# An antibody Fv against a Bacillus DUF2283 protein

How can an antibody grip a surface where acidic side chains lie among leucines, prolines and tyrosines? Carboxylates are costly to bury without polar partners, while their nonpolar neighbors favor close packing away from water. That is the problem posed by this site on a DUF2283 domain-containing protein from Bacillus.

Target sequence: MYAQNGAHNNSFRYNYDSDFDILYLFIGPPELSYEDELEPNIFLRYSEENEELKGALIMNYKYFDTKELKRKLPLHVDFNKINKDIFTSKKADSN

Starting Fv: VH: QVQLQQPGSELVRPGASVKLSCKASGYSSNYYLMHWVKQRPGQGLEWIGNIIPATGFTNYNEKFKRKATLTVDTSSNTAYMELSSLTSEDSAVYFCTVDPKGYWGQGTSVTVSS VL: DVVMTQTPLSLPVSLGDQASISCRSSQSFVSSSQLRHFHWYLQKPGQSPKLLIYKVSDRASGVPDRFSGSGSGTDFTLKISRVEAEDLGVYFCSQLIRLRRTFGGGTKLEIK

All structures and binding effects described here come from computation, not experiment. Numbering runs sequentially along each chain, not by an antibody scheme. Each candidate is compared with the reference, the best design so far. Antibody residues are marked heavy or light.

## Heavy L33F

What happens when heavy Leu33, in CDR-H1, becomes phenylalanine?

Prediction: The candidate is superior by the score and becomes the reference. The starting design cannot be placed reliably on the target, whereas heavy Phe33 rests against target Tyr46. A broad, rigid ring may help settle the loop.

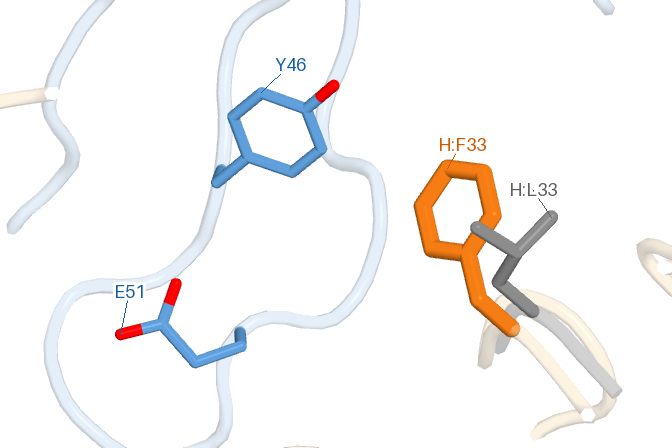
Heavy L33F near target Tyr46 and Glu51, with the old side chain gray, the new one orange and target residues blue. The close-ups each come from a single predicted structure, whose polar contacts are dashed; the text follows the consensus of the predictions, so the two can differ.

## Heavy S29G

Does shrinking heavy Ser29, in CDR-H1, to glycine matter?

Prediction: The mutation is predicted to be neutral and is not kept. Serine hydrogen-bonds to target Glu52, which glycine only grazes. The bond seems dispensable, perhaps because water can replace it.

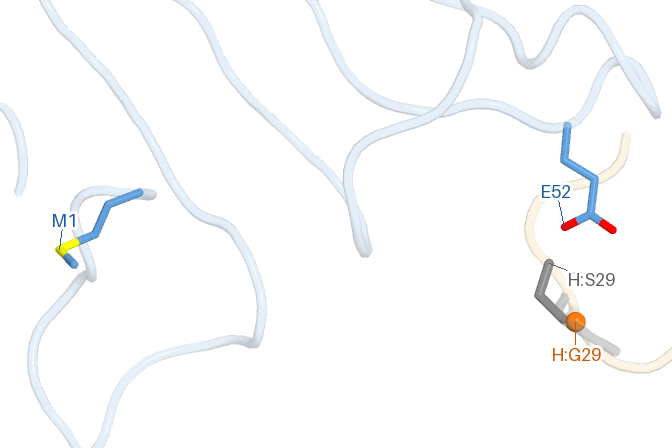
Heavy S29G with target Met1 and Glu52.

## Heavy Y31T

How does threonine fare in place of heavy Tyr31 in CDR-H1?

Prediction: Predicted affinity falls sharply, and the reference stands. Tyrosine packs against target Ile27 and Leu53, and its backbone hydrogen-bonds to that of Leu53. With threonine, no dependable binding mode emerges. The short side chain probably cannot cover this nonpolar pair.

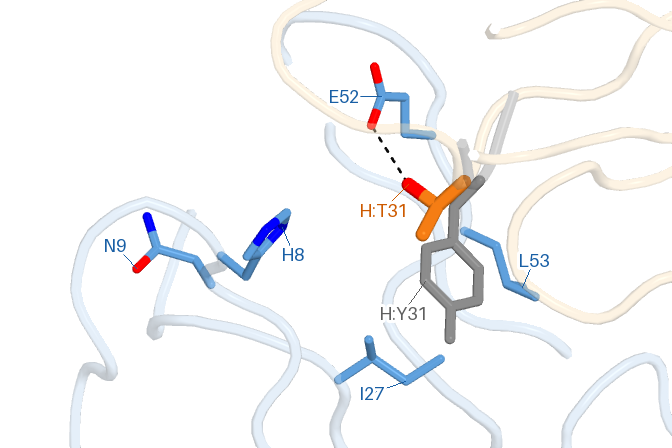
Heavy Y31T with target residues including Ile27, Glu52 and Leu53.

## Heavy F57Y

What follows from adding a hydroxyl to heavy Phe57 in CDR-H2?

Prediction: Predicted affinity holds about level, so phenylalanine stays. Its ring lies along target Lys72, Leu73 and Pro74. With tyrosine the pose shifts, and the ring meets Arg71 and Lys72 instead, apparently an even trade.

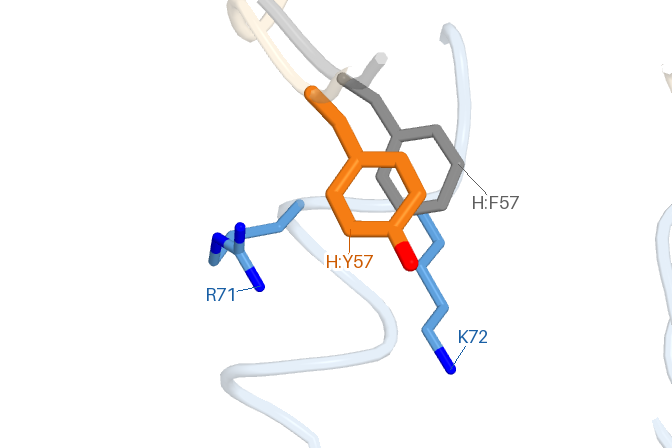
Heavy F57Y with target Arg71 and Lys72, the old binder overlaid on the new pose.

## Light L99M

What is the effect of methionine at light Leu99 in CDR-L3?

Prediction: The candidate is inferior by the score and is dropped. Leucine nestles against target Leu38 and Leu44, while the methionine variant has no reliable pose. Both are nonpolar, so leucine's branched, less flexible shape may be what suits this patch.

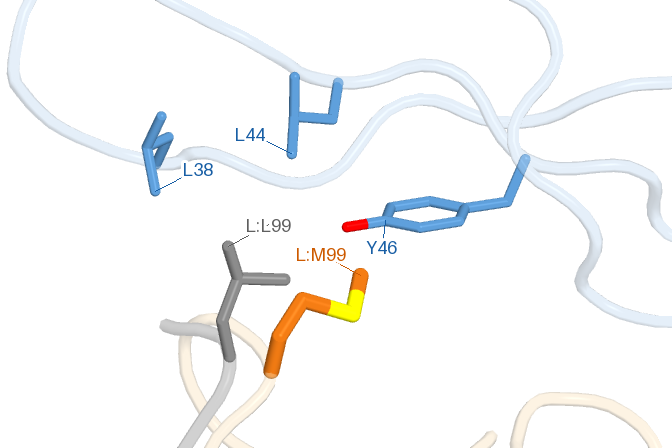
Light L99M overlaid on the earlier design's pose, with target Leu38, Leu44 and Tyr46.

## Light H37K

What does lysine do in place of light His37 in CDR-L1?

Prediction: Predicted affinity rises, and this candidate becomes the reference. Histidine hydrogen-bonds to target Tyr34. Lysine keeps that bond, packs against Tyr34 and Asp36, and forms a salt bridge with Glu51. Light Arg36 also gains a hydrogen bond to the backbone of target Glu48. A long, positive side chain plausibly suits these clustered acids.

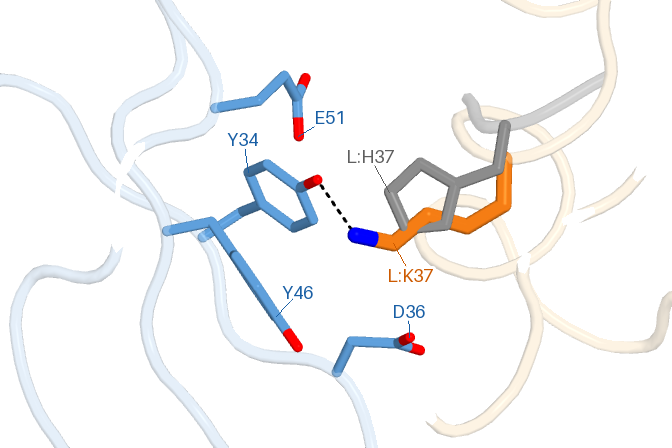
Light H37K with target Tyr34, Asp36, Tyr46 and Glu51.

## Light K37I

How does isoleucine compare with lysine at light position 37?

Prediction: The predicted effect is strongly negative, so lysine remains. Isoleucine loses the hydrogen bond and salt bridge and only brushes target Tyr34. Heavy Asp99 now sits near target Glu51, like charge against like charge. Light Ser33 lets go of target Asp36, and heavy Phe33 of Leu53.

New links from light Ser33 to the target Glu35 backbone and from light Arg36 to Glu48 evidently do not compensate. The position seems to need a polar partner for the target, preferably a positive one.

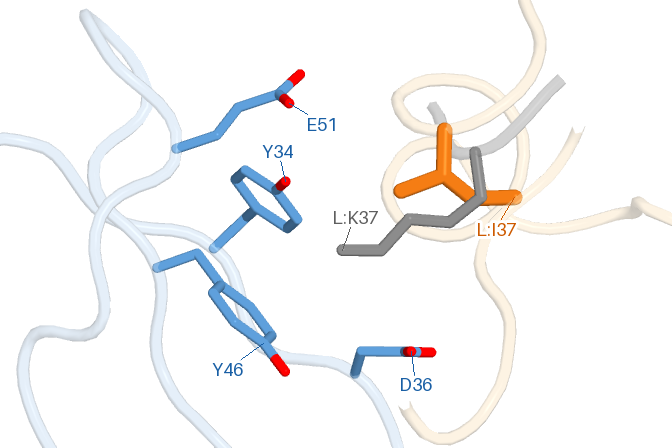
Light K37I with target Tyr34, Asp36, Tyr46 and Glu51.

## Heavy I52L

Does swapping heavy Ile52, in CDR-H2, for its isomer leucine matter?

Prediction: Predicted affinity is much higher, making this the new reference. Isoleucine touches target Pro74, while leucine reaches both Pro74 and Leu53. Heavy Tyr31 gains packing against target Glu52, and heavy Tyr32 engages Glu51 and hydrogen-bonds to the Asn50 backbone.

Meanwhile, heavy Phe33 leaves target Tyr46 and Leu53, and heavy Pro100 leaves Asn50. Moving the branch one carbon outward probably improves the nonpolar fit and lets the neighbors resettle.

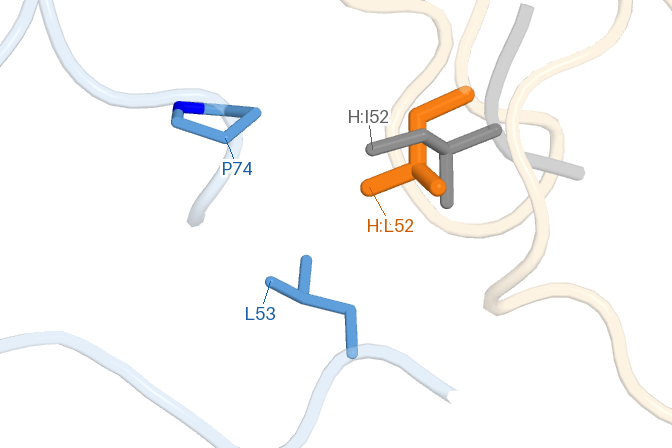
Heavy I52L with target Leu53 and Pro74.

## Light R98K

What changes when light Arg98, in CDR-L3, becomes lysine?

Prediction: The two are about level by the score, and arginine is retained. Arginine forms a salt bridge with target Glu37 and packs against Leu38. Lysine leans on both without the bridge, while light Leu99 picks up contact with target Leu44. The ion pair appears to add little.

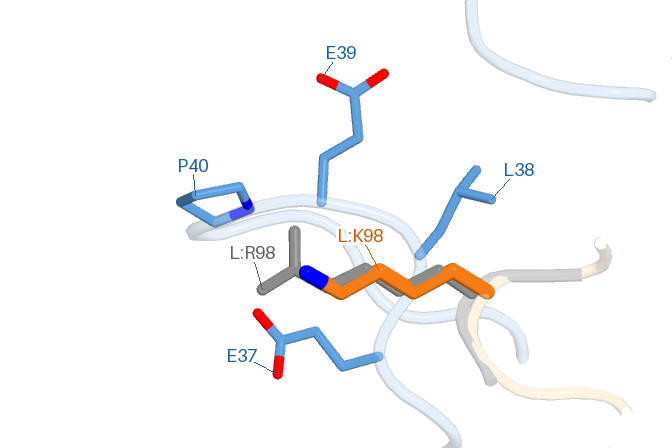
Light R98K with target Glu37, Leu38, Glu39 and Pro40.

## Heavy F57Y with heavy Leu52

How does tyrosine at heavy position 57 fare on the current reference?

Prediction: The predicted effect is again neutral, and the reference is unchanged. Tyrosine preserves phenylalanine's packing on target Lys72, Leu73 and Pro74 and adds a hydrogen bond to the Lys72 backbone. Light Arg98, however, loses its salt bridge to target Glu37. Either ring seems adequate.

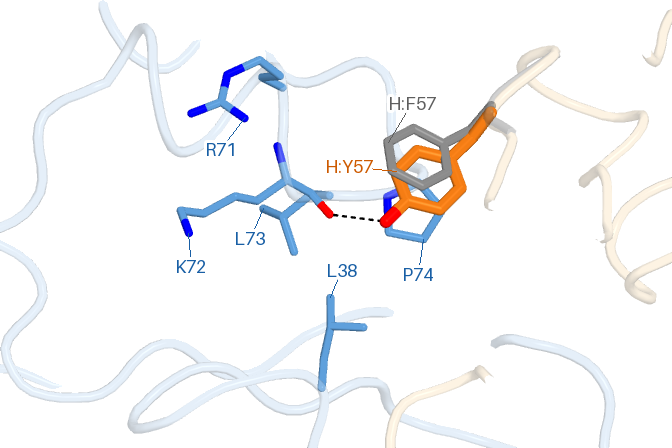
Heavy F57Y with target residues including Lys72, Leu73 and Pro74.

## Light R98Q

What if light Arg98 becomes uncharged glutamine?

Prediction: Predicted affinity scarcely moves, so arginine stays. Glutamine gives up the salt bridge to target Glu37 but still packs against Leu38 and hydrogen-bonds to its backbone. Heavy Leu52 loses contact with target Leu53. All three residues tried here touch Leu38, which may matter more than charge.

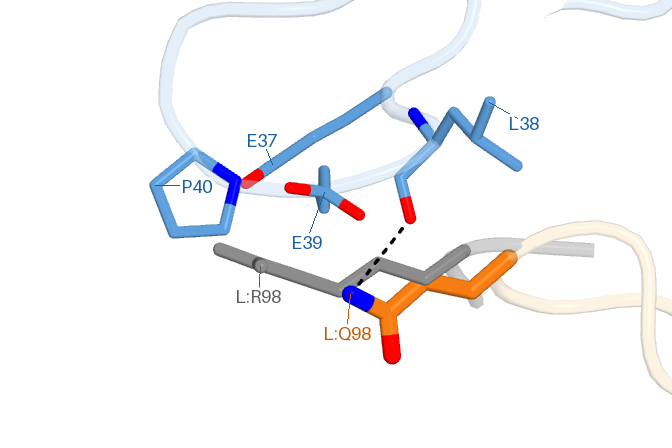
Light R98Q with target Glu37, Leu38, Glu39 and Pro40.

## Heavy L52D

What does aspartate do in place of heavy Leu52?

Prediction: The mutation is predicted to be severely deleterious and is discarded. Leucine spans target Leu53 and Pro74, but with aspartate the complex cannot be modelled with confidence. Burying a carboxylate against nonpolar residues, on an already acidic surface, is likely costly.

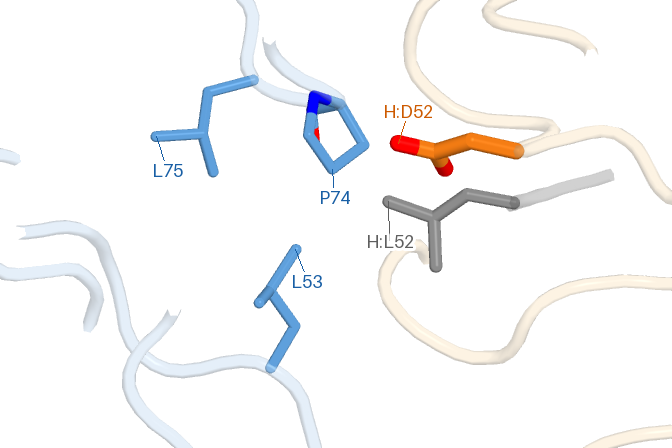
Heavy L52D with target Leu53, Pro74 and Leu75.

## Heavy P100V

How does valine compare with heavy Pro100 in CDR-H3?

Prediction: Predicted affinity is essentially unchanged, and proline remains. Proline rests against target Glu51, whereas valine makes no lasting contact. Heavy Ser29 gains packing against target Glu52. The proline contact looks minor or easily offset.

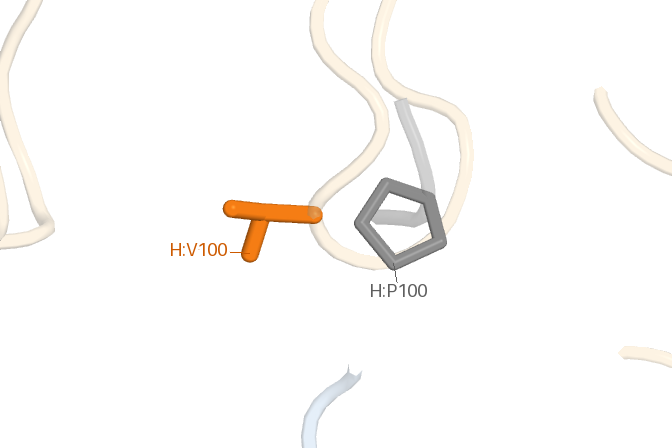
Heavy P100V, with the old binder overlaid on the new pose and no target residue near enough to draw.

## Heavy G56S

What comes of giving heavy Gly56, in CDR-H2, a serine side chain?

Prediction: The mutation is predicted to be neutral and is not carried forward. Neither residue touches the target consistently, which may explain the tolerance. Added packing of heavy Ser29 on target Glu52 and light Leu99 on Leu44 brings no clear benefit.

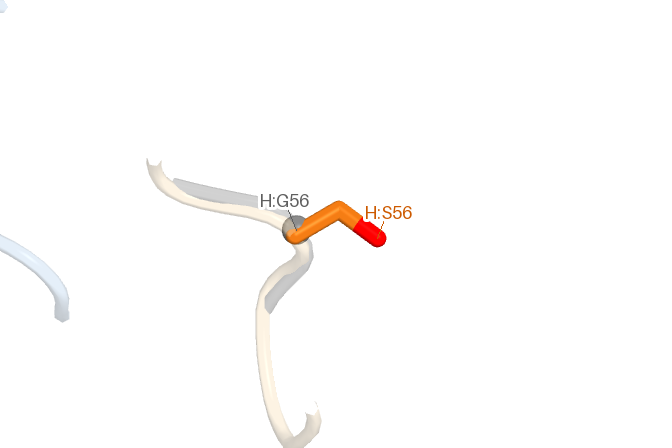
Heavy G56S, with no target residue near enough to draw.

## Heavy F33M

How does methionine fare in place of heavy Phe33?

Prediction: Predicted affinity is far lower, so phenylalanine stays. In this reference the ring packs against target Pro74. Methionine finds no steady contact, and heavy Leu52 loses target Leu53. Light Arg98 gains a hydrogen bond to the target Leu38 backbone and light Leu99 reaches Leu44, without making up the loss.

Phenylalanine outperforms both leucine and methionine here, suggesting that ring shape matters beyond hydrophobicity.

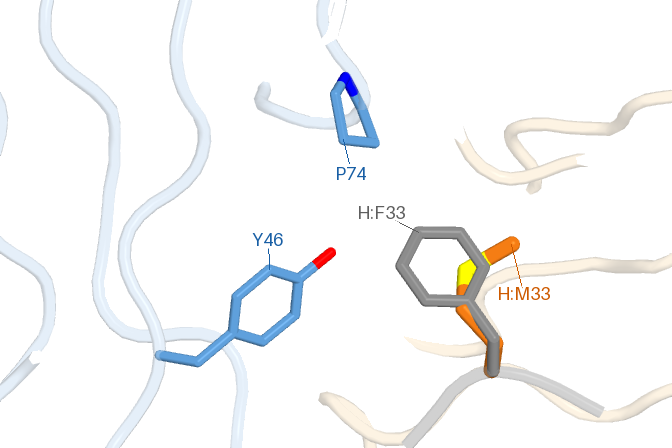
Heavy F33M with target Tyr46 and Pro74.

## Heavy Y31F

What happens when heavy Tyr31 loses its hydroxyl?

Prediction: The predicted effect is negligible, and tyrosine is kept. Phenylalanine preserves the packing against target Ile27, Glu52 and Leu53, along with the backbone hydrogen bond to Leu53. Given the threonine result, the ring appears to matter and the hydroxyl does not.

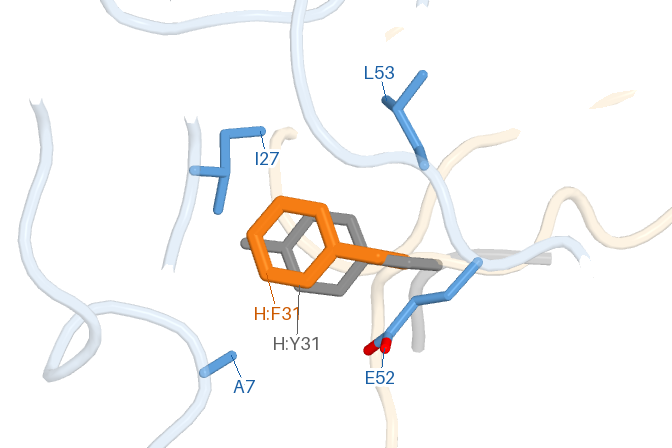
Heavy Y31F with target Ala7, Ile27, Glu52 and Leu53.

## What this target wants

The best design carries heavy L33F/I52L and light H37K. It is far superior to the start by the score, and its interface is predicted with confidence.

Final Fv: VH: QVQLQQPGSELVRPGASVKLSCKASGYSSNYYFMHWVKQRPGQGLEWIGNILPATGFTNYNEKFKRKATLTVDTSSNTAYMELSSLTSEDSAVYFCTVDPKGYWGQGTSVTVSS VL: DVVMTQTPLSLPVSLGDQASISCRSSQSFVSSSQLRKFHWYLQKPGQSPKLLIYKVSDRASGVPDRFSGSGSGTDFTLKISRVEAEDLGVYFCSQLIRLRRTFGGGTKLEIK

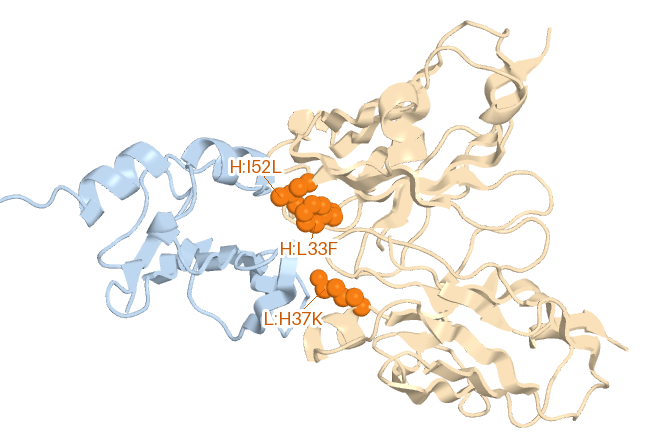
The final complex, with the target pale blue, the binder pale orange and side chains that differ from the start as orange spheres.

On the heavy chain, the predictions favor shaped nonpolar packing: an aromatic ring at 31 against target Ile27 and Leu53, phenylalanine at 33 against Pro74, and leucine at 52 spanning Leu53 and Pro74. Either phenylalanine or tyrosine serves at 57.

On the light chain, they favor leucine at 99 against target Leu38 and lysine at 37 beside Tyr34. In the final model, that lysine pairs with target Asp36, while light Arg36 and Lys55 pair with Glu51. Those two residues are untested, as are heavy Tyr32 and Thr55 and light Ser33, which add hydrogen bonds.

Heavy 29, 56 and 100 and light 98 tolerate the changes tried, so a visible polar bond is not necessarily a valuable one. The predictions argue against losing the ring at heavy 31 or 33, placing an acid at heavy 52, making light 37 nonpolar, or substituting methionine at light 99.